The target is a lipocalin-like protein from Sphingobacterium. The site addressed here by a nanobody (VHH) lies mostly on its β-strands and nearby loops, and mixes hydrophobic side chains with acidic and basic ones.

Target sequence: MNLYRLIILVFSVLLLSSHAQQNPIHKKWKLVAEEITYFNFDNTRYEESRDRLDSIKNETVLFLPNGSFKSSDGDGSYKIIKDSVHLFLNGSTVSLKYELKNSKLVMERHIKESRFIIRSKLYLE

Starting nanobody sequence: QLQLVESGGGLVQAGGSMRLSCAASRNISSDEVGWHRQAPGKQRELVAKIYYEVINYADSVKGRFTISRDNTKNTVYLQMNSLKVEDTAVYYCAALADWVSRQYWGQGTQVTVSS

Here is the predicted structure of the unmutated complex.
């Protein structure tokens, strides 16, 4: 094996390794549930009787590798930065912390209101 | 895709009451839903909105108007009491699909309050 063949082999392995990297978020997801909880500004629970777990039907989102998303409520672009997905649609940005495990996606955001914080967790599969 | 259809508008005497309905074509329990109104020659203004358990009213209608939601019927209501001539406007239902920031509007329903 001369040096030239070794260089070609190493380069080929590097190309295969880069092609093997996929982000599991790049698929069509079905929204199945939303969990709503309420918090005081000190992060203790606020009026737990208000908590809800709602079933969602017929709502989907597709994250494409080219940085676009398609959803039942509109299409836009997105970026992933660390543990967050940032959605851009109609001149607005919505940022959600996300977690991927076992082909399930959970997206979470916090909405600050005047007297409490609402946590919305979206469950997708 | 979300369609919103308002109903319940019409002519009413000052001091009277009226209930508007906004029927949605899908479940709206996660949407911010509200009523806006536009009087002749004026800009459209928020009247009332409901988002989960959070309710907000414009100062001009506090104590007279009540927003409510029936998620089993995919419907939001505006109960308007003690109506005044200045409440005359086209009332629009609006919904925000919040997690993707998409706004939807109904076609509006006329409310006319006569003295």
């Amino acid at each position: 094996m001369n040096l030239y063949r070794l260089i070609i082999l190493v380069f080929s392995v590097l190309l295969l390794s880069s092609h093997a990297q996929q982000n599991p978020i790049h698929k069509k997801w079905k929204l199945v549930a939303e969990e709503i909880t309420y918090f005081n500004f000190d992060n203790t629970r606020y009026e737990e009787s208000r908590d809800r777990l709602d079933s969602i039907k017929n709502e989907t989102v597709l994250f494409l590798p080219n940085g676009s998303f398609k959803s039942s409520d509109g299409d836009g672009s997105y970026k992933i930065i660390k543990d967050s997905v940032h959605l851009f649609l109609n001149g607005s940005t919505v940022s959600l912390k996300y977690e991927l495990k076992n082909s399930k996606l959970v997206m979470e955001r916090h909405i600050k209101e005047s007297r409490f914080i609402i946590r919305s967790k979206l469950y997708l599969e | 895709q979300l369609q919103l259809v308002e109903s319940g508008g019409g002519l009413v005497q000052a001091g009277g009451s009226m209930r508007l309905s906004c029927a949605a074509s899908r479940n709206i329990s996660s949407d911010e839903v509200g009523w806006h109104r536009q009087a002749p020659g004026k800009q459209r203004e928020l009247v009332a909105k409901i988002y989960y358990e959070v309710i907000n009213y414009a100062d001009s209608v506090k104590g007279r108007f009540t927003i409510s939601r029936d998620n089993t019927k995919n419907t939001v209501y505006l109960q308007m009491n003690s109506l005044k001539v200045e409440d005359t406007a086209v009332y629009y239902c609006a919904a925000l699909a919040d997690w993707v920031s998409r706004q939807y509007w109904g076609q509006g329903t006329q409310v006319t309050v006569s003295s």

All structures and effects of replacements are inferred from computed models of the complex, not measured. Residues are numbered sequentially along each chain, not by an antibody scheme. Each round makes one replacement in the parent, the highest-ranking design so far.

## Round 1: Glu53Phe

Glu53Phe, in CDR2, is predicted to be strongly deleterious. In the parent, Glu53 rests against target Tyr38 and forms a salt bridge with target Arg50. Phenylalanine adds bulk and cannot pair with that charge, a likely cause, although the variant cannot be placed reliably on the target.

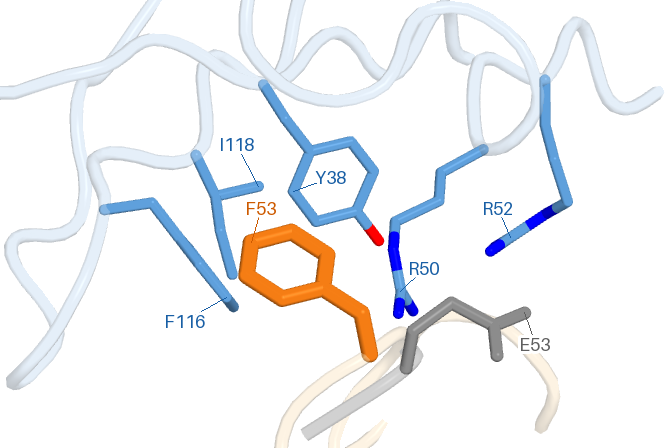
Glu53Phe laid onto the parent's pose, with the old side chain gray, the new one orange, and target residues including Tyr38, Arg50 and Arg52 blue. The close-ups each come from a single predicted structure, whose polar contacts are dashed; only those that persist from model to model count as bonds in the text.

## Round 2: Arg26Gln

The CDR1 replacement Arg26Gln ranks far lower than the parent. Arg26 forms salt bridges with target Glu59 and Asp73, whereas the variant's position is uncertain. Glutamine is polar but uncharged, which suggests that this acidic patch calls for a positive partner.

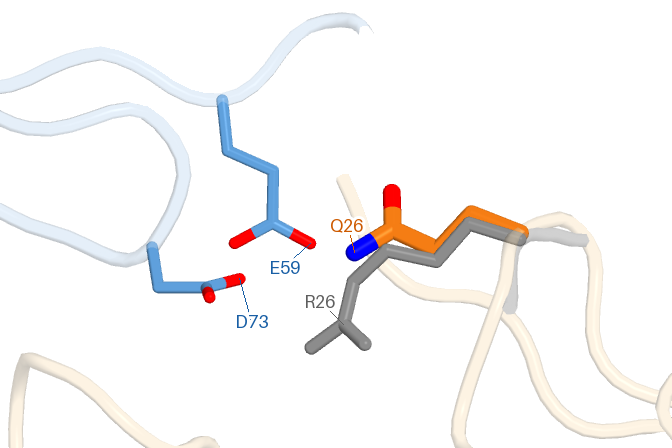
Arg26Gln laid onto the parent's pose, beside target Glu59 and Asp73.

## Round 3: Ser101Met

In CDR3, Ser101Met is predicted to be deleterious. The serine hydroxyl hydrogen-bonds to target Ser92. Methionine removes that group and needs more room, but without a dependable model of the variant complex, neither explanation can be confirmed.

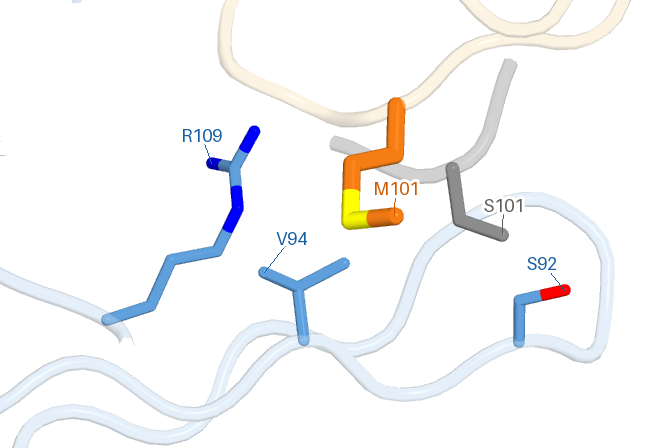
Ser101Met with target Ser92, Val94 and Arg109.

## Round 4: Tyr104His

Tyr104His, also in CDR3, ranks lower. Tyr104 lies against target Asp73 and hydrogen-bonds to it. Histidine keeps a polar ring but may be too short to do the same, and the variant has no clearly defined binding mode.

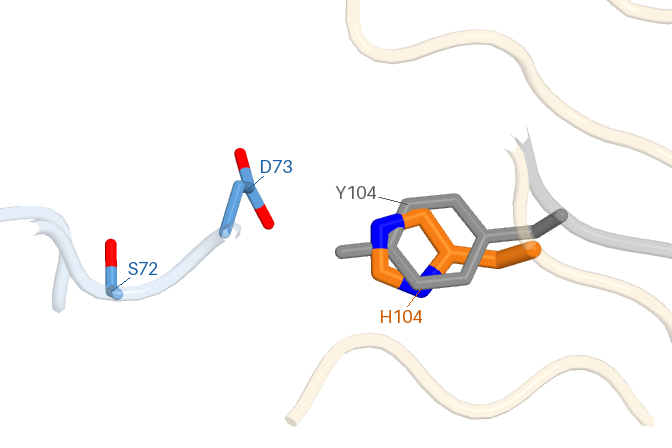
Tyr104His with target Ser72 and Asp73.

## Round 5: Tyr104Lys

Tyr104Lys is predicted to be deleterious as well. Lysine could in principle pair with target Asp73, yet no reliable arrangement emerges. Positive charge appears to be a poor substitute for the tyrosine's ring and hydroxyl.

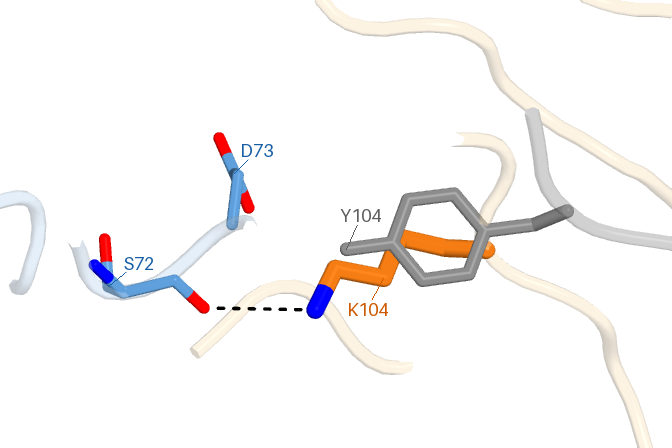
Tyr104Lys with target Ser72 and Asp73.

## Round 6: Asp98Gln

Asp98Gln, in CDR3, is predicted to be beneficial, and the variant replaces the starting design as parent. Asp98 forms a salt bridge with target Arg109, while glutamine only grazes that residue and target Val94. Elsewhere, binder Glu53 gains a backbone hydrogen bond to target Tyr38. These contacts do not readily explain why giving up a salt bridge helps.

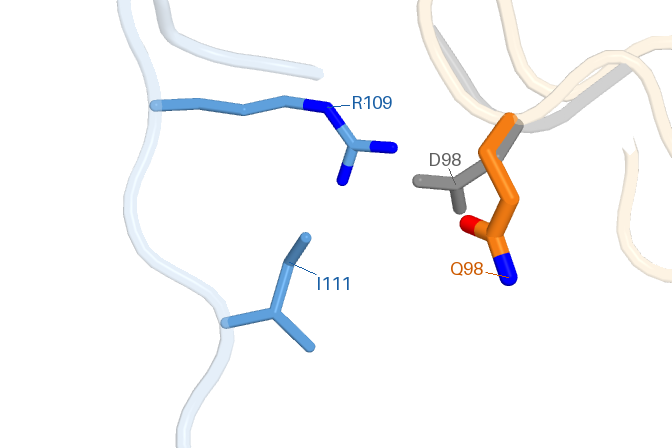
Asp98Gln with target Arg109 and Ile111.

## Round 7: Ser30Arg

Ser30Arg, in CDR1, ranks far higher and is carried forward. The parent's serine hydrogen-bonds to target Glu34. Arginine extends along target Glu34 and Ile56 and forms salt bridges with Glu34 and Glu59. A long, positive side chain seems to suit this acidic surface well enough to outweigh losses elsewhere, including the salt bridge from binder Arg26 to target Glu59 and the hydrogen bond from binder Ser101 to target Ser92.

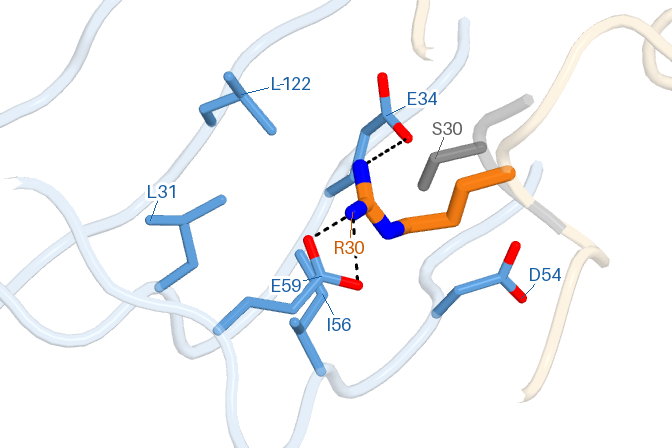
Ser30Arg with target Glu34, Asp54, Ile56 and Glu59.

## Round 8: Val54Ile

The CDR2 replacement Val54Ile is predicted to be neutral, so the parent keeps valine. In this parent, Val54 touches target Phe116, and the larger isoleucine also reaches target Glu113 and Ile118. Either branched hydrophobic residue appears adequate, as the added contact brings no clear advantage.

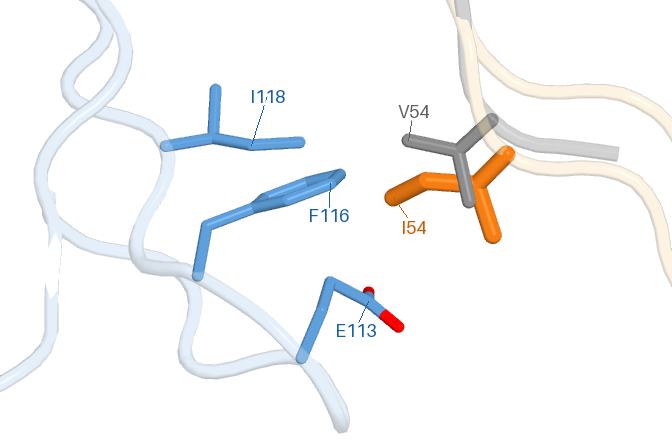
Val54Ile with target Glu113, Phe116 and Ile118.

## Round 9: Arg30Trp

With Arg30Trp, the design ranks far lower. Tryptophan lies against target Leu31, Ile56, Glu59 and Leu122 but cannot make arginine's salt bridges to Glu34 and Glu59. Binder Glu53 and Arg102 also lose packing against target Arg50 and Leu89, respectively. Hydrophobic contact apparently does not make up for charge here.

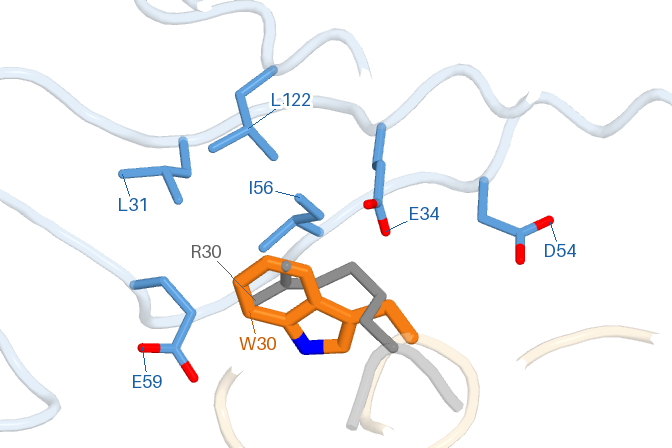
Arg30Trp with target Leu31, Glu34, Ile56, Glu59 and Leu122.

## Round 10: Arg30Lys

Arg30Lys is predicted to be beneficial and gives the new parent. Lysine keeps the contact with target Ile56 and the salt bridge to Glu59, but pairs with target Asp73 in place of Glu34. Binder Arg26 now leans on target Glu59, and binder Tyr51 regains a hydrogen bond to target Arg109. Lysine's compact charged group may fit better between Glu59 and Asp73, even though binder Asp31 now sits near the like charge of target Asp73.

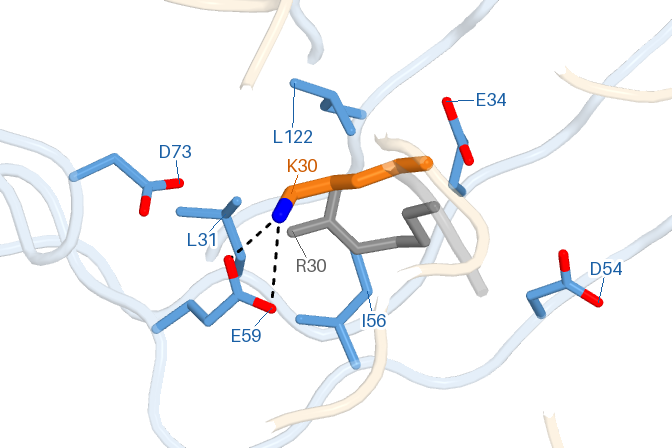
Arg30Lys with target Glu34, Ile56, Glu59 and Asp73.

## Round 11: Lys30His

Lys30His ranks lower. Histidine still touches target Ile56, but offers a hydrogen bond to Glu59 instead of salt bridges to Glu59 and Asp73. Binder Tyr51 and Tyr52 also lose their hydrogen bonds to target Arg109. Histidine is mostly uncharged at neutral pH, so the result fits the preference for positive charge suggested by serine and tryptophan.

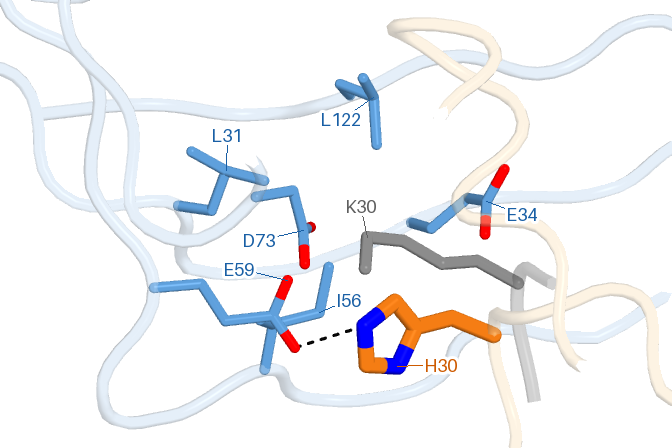
Lys30His with target Ile56, Glu59 and Asp73.

## Round 12: Arg26Tyr

For Arg26Tyr, the predicted effect is strongly deleterious. Arg26 rests on target Glu59 and pairs with Asp73, whereas tyrosine makes no consistent contact with the target. The backbone hydrogen bond between binder Gln1 and target Ser72 also disappears. As with glutamine, the missing positive charge is the likely cause.

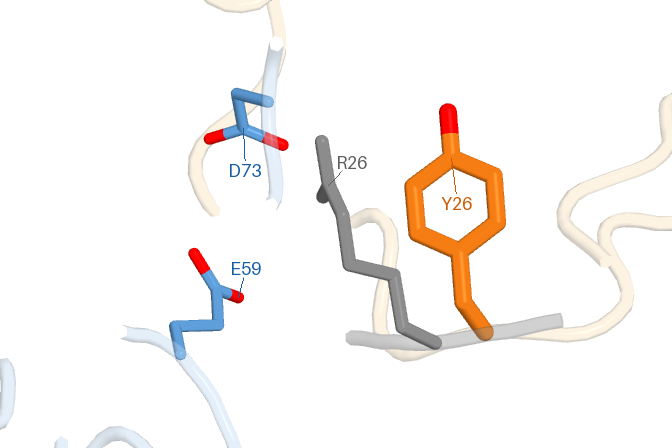
Arg26Tyr with target Glu59 and Asp73.

## Round 13: Tyr51Pro

Tyr51Pro, in CDR2, is predicted to be deleterious. Tyrosine hydrogen-bonds to target Arg109 and covers Ile111, while proline only brushes target Glu113 and Ile118. Nearby, binder Glu53 switches its salt bridge from target Arg50 to Arg52. Proline lacks tyrosine's reach and hydroxyl, and its constrained backbone may also alter the loop.

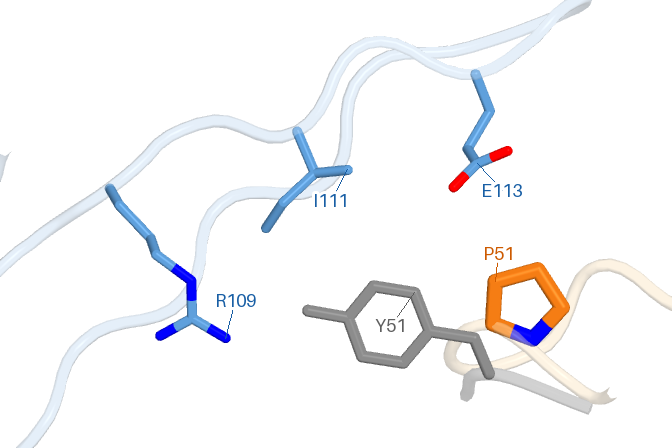
Tyr51Pro with target Arg109, Ile111 and Glu113.

## Round 14: Ser101Trp

Ser101Trp ranks far lower. In the current parent, Ser101 again hydrogen-bonds to target Ser92, but the variant's placement is unresolved. Together with the methionine result, this suggests that the position suits a small polar residue and tolerates bulk poorly.

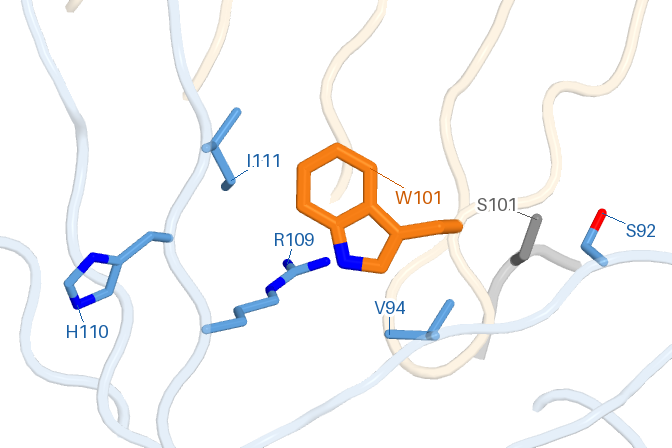
Ser101Trp with target Ser92, Val94, Arg109 and Ile111.

## Round 15: Ala97Arg

The CDR3 replacement Ala97Arg is predicted to be strongly deleterious. Alanine simply sits against target Asp73, and arginine adds salt bridges to Glu59 and Asp73. However, binder Lys30 loses its salt bridge to Asp73, and binder Arg26 no longer rests on Glu59. The arginine probably competes for acidic partners that are already engaged.

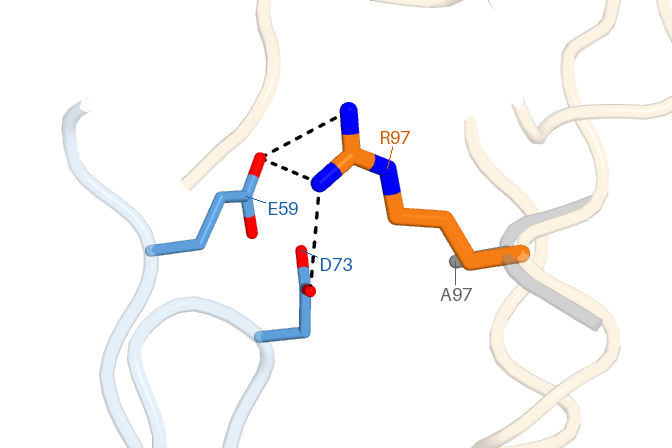
Ala97Arg with target Glu59 and Asp73.

## Round 16: Tyr52Ser

Tyr52Ser, in CDR2, ranks about level with the parent and is not carried forward. Tyrosine hydrogen-bonds to target Glu34 and Arg109 and lies against Ile36 and Ile118. Serine instead hydrogen-bonds to target Tyr38 and Arg52. Binder Tyr51 picks up the contact with target Ile118 and binder Gln98 the bond to Arg109, which may offset the loss of the ring.

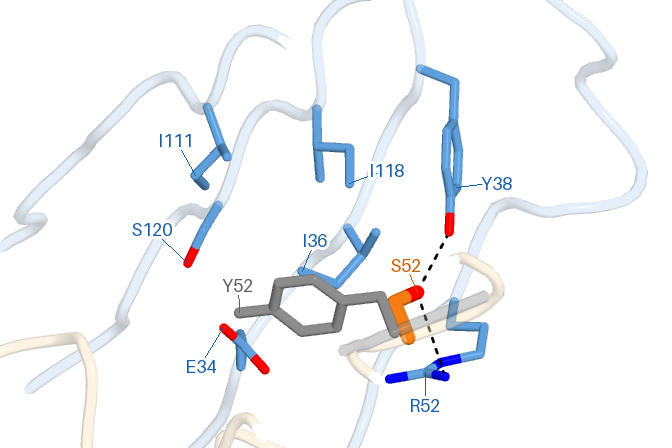
Tyr52Ser with target Glu34, Ile36, Tyr38, Arg52 and Ile118.

## Round 17: Tyr104Gly

Tyr104Gly ranks far lower. Glycine removes the side chain that rests on and hydrogen-bonds to target Asp73, and the modelled complex is too uncertain to interpret. With histidine and lysine also ranking lower in their rounds, tyrosine's combination of ring and hydroxyl appears to matter.

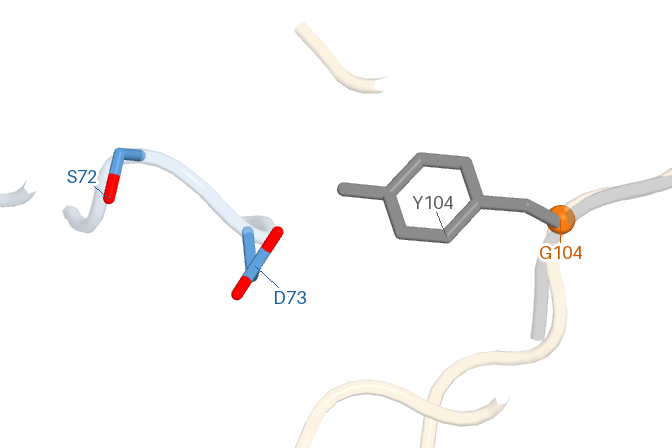
Tyr104Gly laid onto the parent's pose, beside target Ser72 and Asp73.

## The final design and the target's preferences

The highest-ranking design is the variant from round 10. It differs from the starting nanobody by Ser30Lys and Asp98Gln, ranks far higher than it, and has a confidently predicted interface.

Final nanobody sequence: QLQLVESGGGLVQAGGSMRLSCAASRNISKDEVGWHRQAPGKQRELVAKIYYEVINYADSVKGRFTISRDNTKNTVYLQMNSLKVEDTAVYYCAALAQWVSRQYWGQGTQVTVSS

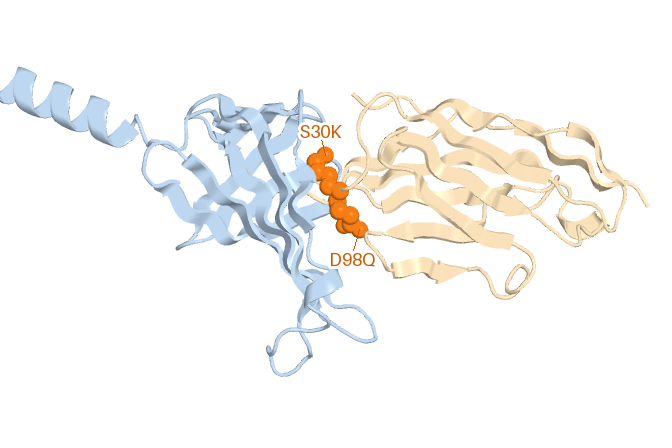
The final complex, with the target pale blue, the binder pale orange, and the changed side chains, Lys30 and Gln98, as orange spheres.

The predictions favor well-placed positive charge facing target Glu59 and Asp73: arginine at binder position 26, and lysine ahead of arginine at 30. In CDR3, they favor tyrosine at 104 against target Asp73, a small alanine at 97, serine at 101 beside target Ser92, and glutamine over aspartate at 98. Binder Trp99 and Val100 cover hydrophobic target residues including Leu31, Val61, Phe69 and Met107, and binder Arg102 contacts target Asp73 and Leu89, but these positions are untested.

In CDR2, the predictions favor tyrosine at 51, reaching target Arg109 and Ile111, and glutamate at 53, opposite target Arg50. Positions 52 and 54 are more permissive, accepting serine and isoleucine, respectively. The changes to avoid are uncharged residues at 26 or 30, phenylalanine at 53, bulk at 101, loss of the tyrosine at 51 or 104, and an extra arginine at 97, where the neighboring acidic residues already have partners.